# Designing an antibody Fv against a Crp-type helix-turn-helix protein

Target, an HTH crp-type domain-containing protein from Corynebacterium glutamicum: MQQHPTSTVEQRVAAALQHLDAKLGQIRQDGSSLLQVRLRRDDVAGMAGTTVESASRAMARMKKTGVIDSGREWIAITNHQALADLVAGL

Starting Fv: VH: QVQLVESGGGVVKPGGSLRVSCVVSGFTFSSYDMHWVRQAPGKGLEWVSSIDEDGDDINYAESVKGRFTISRDNAKNSLYLQMNSLRAEDTAVYYCARLALGTSPSYRNSPWGQGTLVTVSS VL: QAVVTQPPSVSGAPGQRVIISCTGSGSNSGRVYLVHWYQQLPGTAPKLLIYGNSNRASGVPDRFSGSKSGTSASLAITGLQAEDEADYYCQSIDLSGVVVFGGGTKLTVL

The two are predicted to dock like this:
């Protein structure tokens, strides 16, 4: 009998972002989704059940790998398949 | 004018230690991840280690994990690599670099130093 | 952990087009989503050509272009010139924070 592993911070942060995208995302012409809300790092940390430091590190890696981009008052999902893969632990 | 200047290379016996340094000017050092990349004579590029702007996210290649320690001093615009338990296969030119990461236009330039040679031989 | 693979060599005559491939073979957290390309001339440090799959670095001529489809990325060089003779490396970073370089491709201009 195989149990699913406990989800990682990266998986939970990715799932939080995917949930926000489904709820608030605005599709851009380049296929990215824009979350045009004042969304704080601690809001994502709370949704992911982790610390602000861990959530921030996960998001920084997602930005460096092209999964997301971000600015002061926005987050963009720039590769939806990569985000889905991360949610799935792939 | 952007400059990355490595120093501290030399000859060391197997099992020995060496510290290489990189002094940076011409960009805001504290705003960027920094990397060490090495190249053995006649061989390709091999990533060694990275450190983010605050030192909170540090990563190592498996081949050096537990033996090498990356650090930075933002007040001195300096990047360091402490290399312990050196092996012959660590012989390489060691480059200090700011690598391309993501799609940000801030990476239209990816400055590298000239490298410092580390030779591990009996 | 990410793994990227390049052919060891390619060649072309002046004026021709060559393509250098970079194929990701990592799985799960080692999947390759973005590829960056560097040129290394003999005796020099590497120079960035392409970042984020397809964005040209500062000062790079438009005859250099990059693309990615699935796990395979390509660097295309058109109007091949003698000074393009160099080693070319692809580079990526995986979701665990590990950076990888391809083994390099030696381009020979015939």
């Amino acid at each position: 009998m195989q149990q699913h592993p406990t989800s990682t911070v990266e998986q939970r942060v990715a799932a939080a972002l995917q949930h926000l995208d489904a709820k608030l995302g605005q599709i851009r012409q380049d296929g990215s989704s824009l979350l045009q809300v004042r969304l704080r790092r601690d809001d994502v940390a709370g949704m992911a059940g982790t610390t602000v430091e861990s959530a921030s590190r996960a998001m920084a890696r997602m930005k460096k790998t092209g999964v997301i981009d971000s600015g002061r008052e926005w987050i963009a999902i720039t590769n939806h398949q990569a985000l889905a893969d991360l949610v799935a632990g792939l | 004018q952007v400059q990355l200047v490595e120093s501290g290379g030399g000859v060391v016996k197997p099992g020995g230690s060496l510290r290489v340094s990189c002094v940076v000017s011409g960009f805001t050092f504290s705003s960027y991840d920094m990397h060490w990349v090495r190249q053995a004579p006649g061989k390709g590029l091999e990533w060694v280690s990275s450190i983010d702007e605050d030192g909170d996210d540090i990563n190592y290649a498996e081949s050096v994990k537990g033996r090498f320690t990356i650090s930075r001093d933002n007040a001195k615009n300096s990047l360091y690599l402490q290399m312990n338990s050196l092996r012959a296969e660590d012989t390489a030119v060691y480059y200090c670099a700011r690598l391309a990461l993501g799609t940000s236009p801030s990476y239209r330039n990816s400055p590298w130093g000239q490298g410092t040679l580390v030779t591990v031989s009996s | 952990q990410a793994v990227v693979t390049q052919p060891p060599s390619v060649s072309g005559a002046p004026g021709q087009r060559v393509i250098i491939s970079c194929t990701g073979s990592g799985s799960n957290s080692g999947r390759v989503y973005l590829v960056h390309w560097y040129q290394q001339l003999p005796g020099t440090a590497p120079k960035l050509l392409i970042y984020g799959n397809s964005n040209r670095a500062s000062g790079v001529p438009d005859r250099f272009s990059g693309s990615k489809s699935g796990t395979s990325a390509s660097l295309a060089i058109t109007g091949l010139q003698a000074e393009d003779e160099a080693d070319y490396y692809c580079q990526s970073i995986d979701l665990s924070g590990v950076v990888v370089f391809g083994g390099g491709t030696k381009l020979t201009v015939l």

## The site

Binder residues carry the prefix H: (heavy) or L: (light), target residues carry none, and numbering runs sequentially along each chain. All structures and outcomes here were model predictions, untested by experiment.

The starting heavy chain faced a basic helical stretch containing R57, R61 and K64. The light chain reached across T65 and the loop residue G66 to a helix presenting A82, D85 and L86. Each candidate was built on and compared with the best design so far, called the template.

## CDR-H2 and the light-chain loops

The first candidate was H:E53D + H:D57W. H:E53 had no stable target contact, while H:D57 lay against R57 and formed a salt bridge with R61. The pair was predicted to favor binding and became the template. H:D53 made no lasting contact, but H:W57 rested on R61, perhaps because a broad ring suits arginine's long, flat-tipped side chain. Neighboring contacts also rearranged, and H:N59 lost its hydrogen bond to R61.

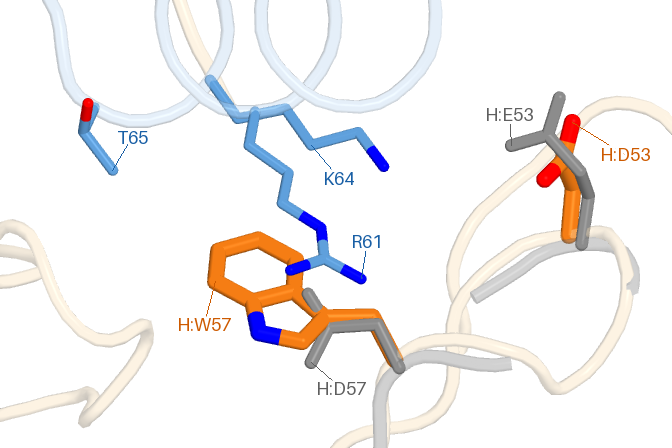
H:D57W + H:E53D near target R61, K64 and T65, with old side chains gray, new ones orange and target residues blue. Here and below, any dashes link polar atoms that lie close in one sampled model; the text goes by what most predictions agree on, which may be fewer bonds.

In H:D56G + L:Y33F, the aspartate had only grazed R57 and R61, whereas the tyrosine had packed on A82 and hydrogen-bonded to D85. Predicted affinity fell sharply, and no reliable binding mode emerged. Phenylalanine lacks the hydroxyl that can bond to D85, though glycine may also have loosened CDR-H2.

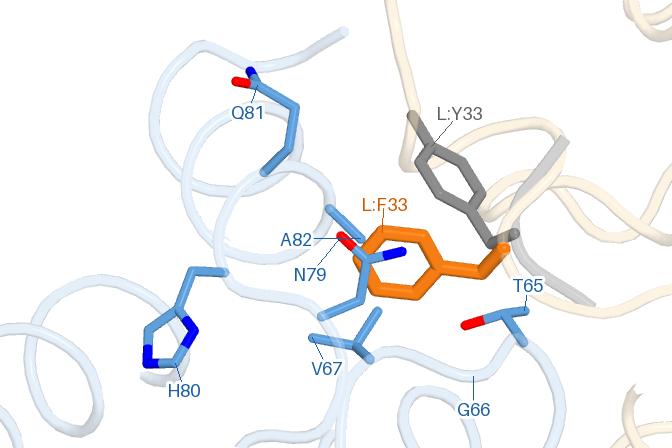
L:Y33F near target N79, Q81 and A82.

L:R31Q + L:L95N replaced an arginine that touched Q81 and paired with D85, and a leucine that lay on D85 and L86. The mutations were expected to impair binding severely. The complex could not be placed with certainty, plausibly because both a complementary charge and a hydrophobic contact were gone.

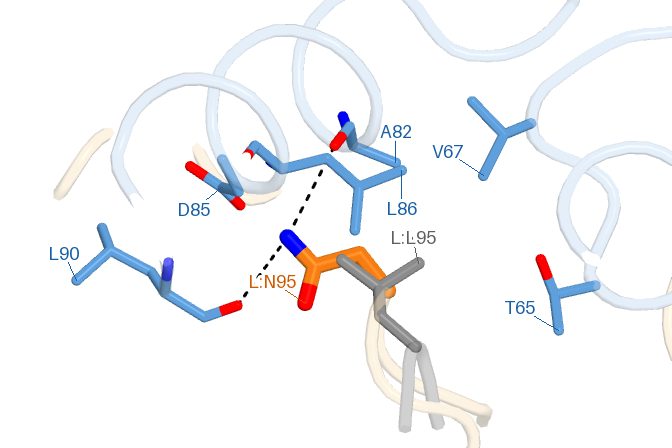
L:L95N near target D85, L86 and L90.

## CDR-H3 and the neighboring loops

H:T103R changed a threonine that hydrogen-bonded to D69 on a target strand. It left the Fv an about equally good binder in the model, and the template stayed. The arginine packed against and hydrogen-bonded to T78 instead, apparently trading one polar contact for another.

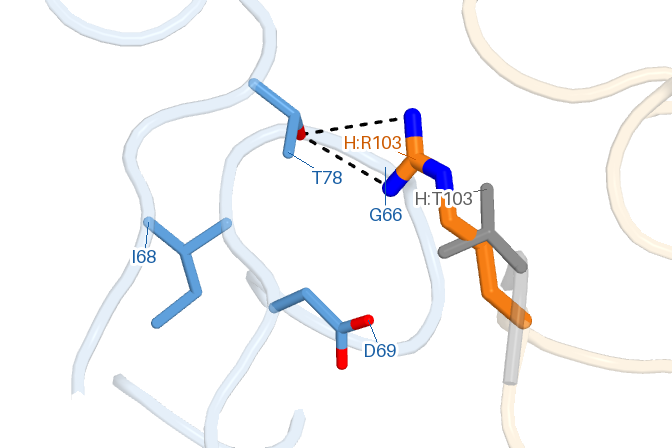
H:T103R near target D69 and T78.

H:L101W + L:L34F enlarged two leucines, which had rested on K64 and G66 respectively. Once these mutations were made, the modelled interaction was badly undermined. No dependable docking remained, suggesting that at least one position lacked room for a ring.

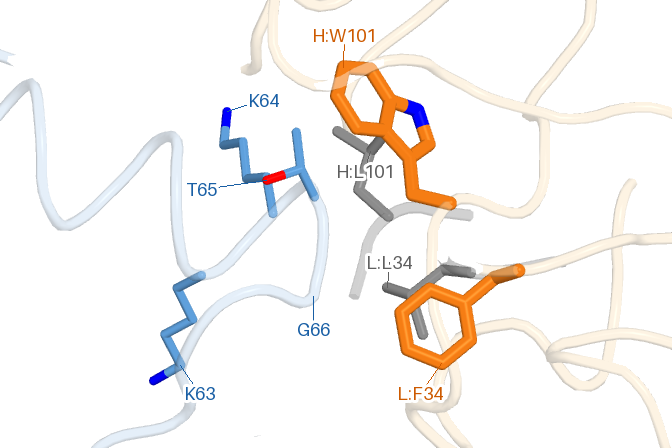
L:L34F + H:L101W near target K64, T65 and G66.

H:W57D + L:Y33D removed the tryptophan on R61 and the tyrosine on A82 and D85. The pair yielded a far looser predicted binder, with no well-defined complex. The starting Fv had docked with H:D57, so suspicion fell mainly on L:D33, whose negative charge would face D85.

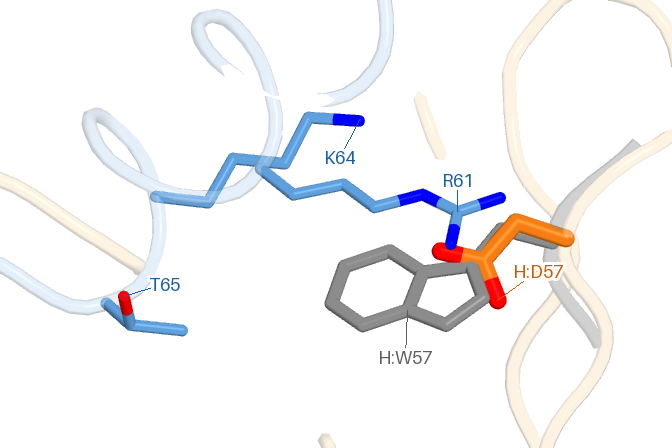
H:W57D near target R61, K64 and T65.

H:T103D + L:Y33H altered the hydrogen-bond partners of D69 and D85, the latter also in contact with A82. The mutations strongly disfavored binding in the prediction, which settled on no clear arrangement. Aspartate could have been repelled by D69, and histidine may have been too short to replace tyrosine.

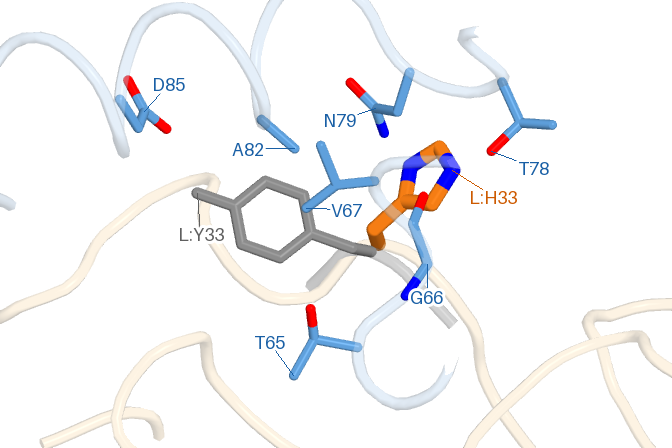
L:Y33H near target N79, A82 and D85.

H:W57Y + L:R31E + L:L95F changed the residues lying on R61, on Q81 and D85, and on D85 and L86, in that order. Predicted affinity dropped steeply, and the binding mode was unresolved. Charge reversal opposite D85 was the likeliest cause, although neither aromatic substitution could be cleared.

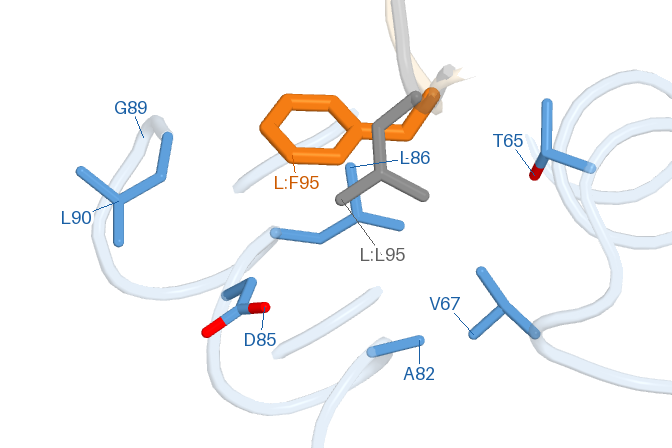
L:L95F near target D85, L86 and L90.

## The contacts around G66, D69 and D85

L:D94L replaced a CDR-L3 aspartate that merely brushed T65. It was predicted to improve binding and joined the template. The leucine was just as peripheral, so the contacts did not explain the gain.

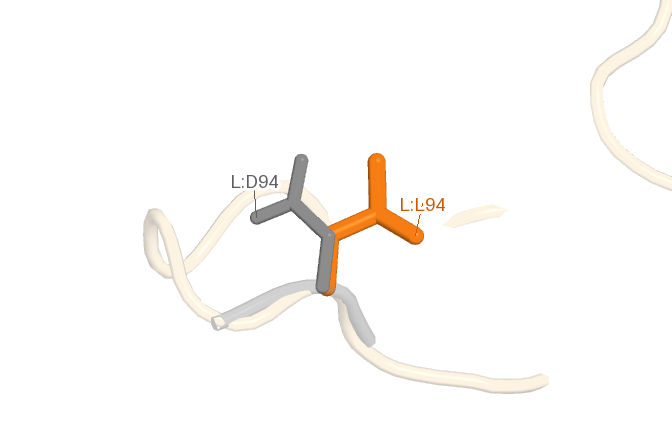
L:D94L, with no target residue close enough to be drawn.

H:L101V + L:L34N returned to the leucines on K64 and G66. The pair left the Fv a stronger predicted binder and was carried forward. H:V101 still packed on K64, and L:N34 hydrogen-bonded to the backbone of G66. H:D52 now touched K64, H:D53 formed a salt bridge with it and H:W57 reached T65, while H:T103 lost its bond to D69. A smaller side chain at H:101 and a polar partner for the exposed backbone may together have allowed a closer fit.

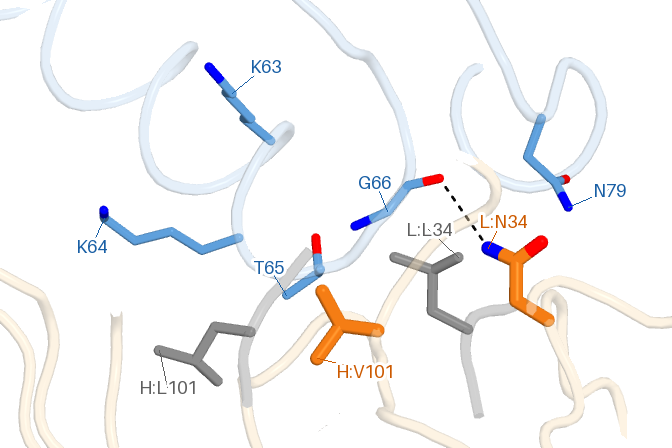
L:L34N + H:L101V near target K64, G66 and N79.

H:S104D + L:N34R changed a serine that hydrogen-bonded to D69 and the asparagine bonded to G66. With both in place, the computed interaction was greatly weakened. H:D104 held no lasting contact, and L:R34 lay on G66 but hydrogen-bonded to T78 instead. The recent contacts of H:D52 and H:D53 with K64, and of H:W57 with T65, disappeared. Repulsion from D69 or the arginine's bulk could have unseated them.

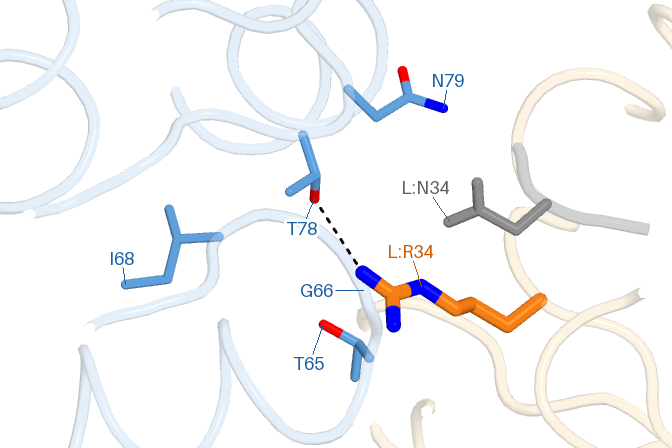
L:N34R near target G66, T78 and N79.

L:R31K + L:Y33E altered both partners of D85. The arginine also touched Q81, while the tyrosine by now covered N79, Q81 and A82 and made a backbone hydrogen bond with N79. The pair yielded a much looser binder in the model, without a trustworthy docked structure. Lysine kept the positive charge, so a glutamate near D85 in place of the ring seemed the greater liability.

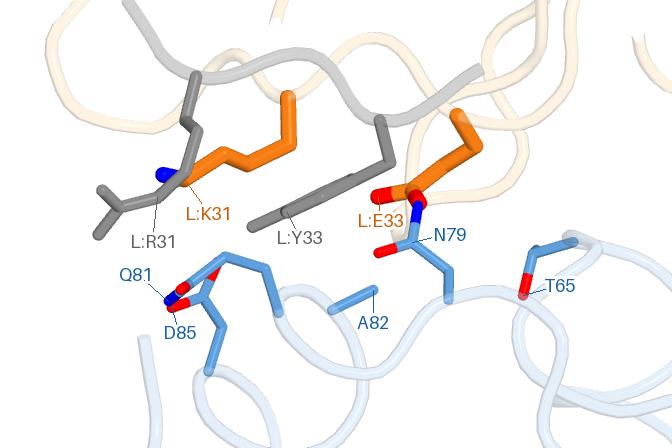
L:Y33E + L:R31K near target Q81, A82 and D85.

H:W57V + L:R31Y replaced the tryptophan spanning R61, K64 and T65 and the arginine on Q81 and D85. The mutations were predicted to disfavor binding heavily, and the Fv found no convincing position. Valine probably covered too little of the helix, and tyrosine could not form a salt bridge.

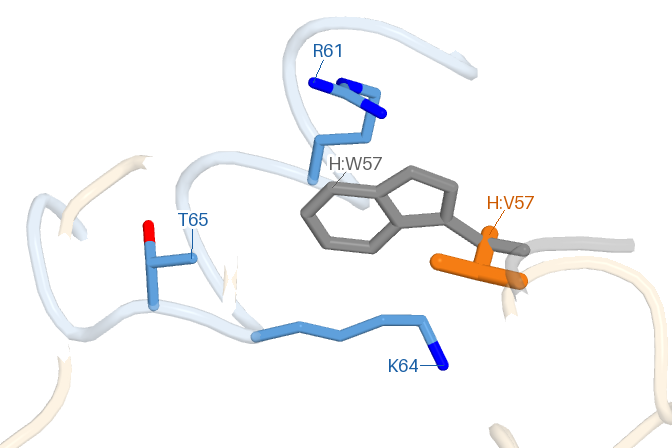
H:W57V near target R61, K64 and T65.

H:S104Y + L:N34S + L:L95W changed the residues contacting D69, G66 and L86, respectively. Predicted affinity went far down. The Fv shifted: H:Y104 lay on K63, L:S34 only skimmed T65 and G66, and L:W95 spread over E10, R61, M62, T65 and L86, with a backbone hydrogen bond to R61. H:D52 and H:D53 lost K64, and H:W57 lost T65. The extra packing apparently could not repay the lost polar contacts.

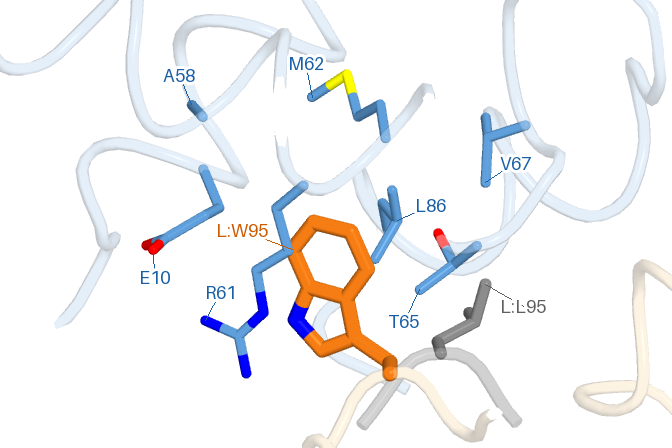
L:L95W near target R61, M62, T65 and L86.

## The heavy chain around K64

H:D33K reversed the charge of a CDR-H1 aspartate that packed against K64 and formed a salt bridge with it. The mutation was predicted to impair binding greatly. H:K33 hardly reached K64, although H:D52 took up a salt bridge there and H:V101 gained contact with T65. Placing one lysine near another was the likely penalty.

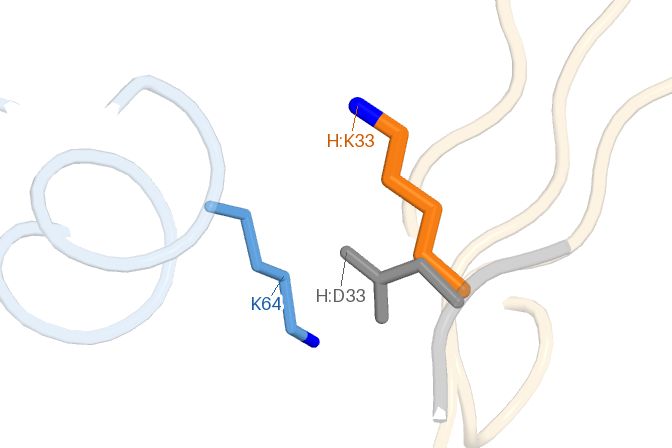
H:D33K near target K64.

H:D33T + H:T103S + H:Y107Q replaced the same aspartate and two CDR-H3 residues that lightly touched T78 and K63, respectively. The combination left the Fv a stronger predicted binder and became the template. H:T33 and H:S103 only grazed K64 and T78, and H:Q107 had no stable contact. Again H:D52 paired with K64 and H:V101 reached T65, while H:S104 settled against D69 and L:Y33 lost its packing on N79. The H:D33 salt bridge thus seemed replaceable provided no positive charge took its place, but the gain could not be assigned to one mutation.

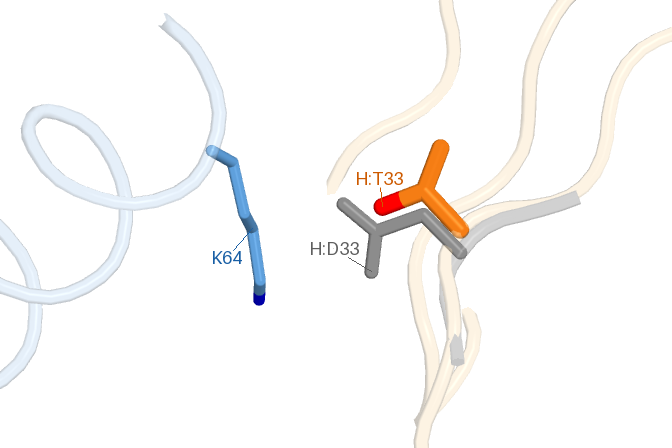
H:D33T near target K64.

## What the target wants from a binder

That candidate was the best overall, predicted to bind far better than the start through a well-defined interface. It carried H:D33T + H:E53D + H:D57W + H:L101V + H:T103S + H:Y107Q + L:L34N + L:D94L.

Final Fv: VH: QVQLVESGGGVVKPGGSLRVSCVVSGFTFSSYTMHWVRQAPGKGLEWVSSIDDDGDWINYAESVKGRFTISRDNAKNSLYLQMNSLRAEDTAVYYCARLAVGSSPSQRNSPWGQGTLVTVSS VL: QAVVTQPPSVSGAPGQRVIISCTGSGSNSGRVYNVHWYQQLPGTAPKLLIYGNSNRASGVPDRFSGSKSGTSASLAITGLQAEDEADYYCQSILLSGVVVFGGGTKLTVL

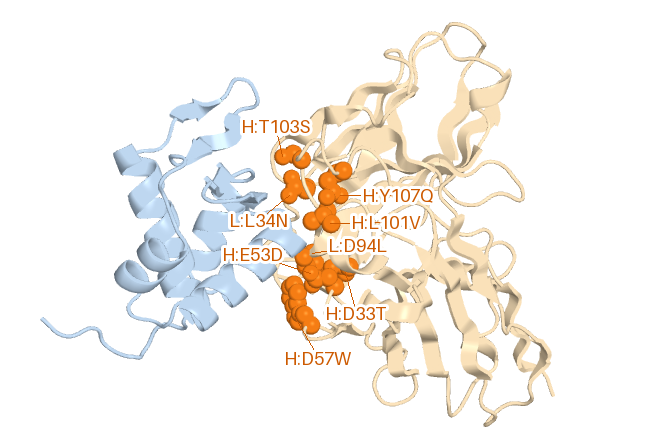
The whole final complex, with the target pale blue, the binder pale orange and side chains that differ from the start as orange spheres.

On the basic helix, the predictions favor aspartates at H:52 and H:53 for K64, a tryptophan at H:57 across R61, K64 and T65, and a compact hydrophobic residue at H:101. The adjoining loops and strand suit small hydrogen-bonding side chains: asparagine at L:34 for G66 and N79, and serine at H:104 for D69. On the other helix, they favor L:R31 and L:Y33 for D85, and L:L95 against L86. Every candidate that changed one of these three was predicted to be far worse, though each also carried other mutations.

The predictions argue against positive charge at H:33 beside K64. Less directly, since these mutations came in combinations, they argue against acidic residues facing D69 or D85 and against bulkier side chains at H:101, H:104, L:34 and L:95.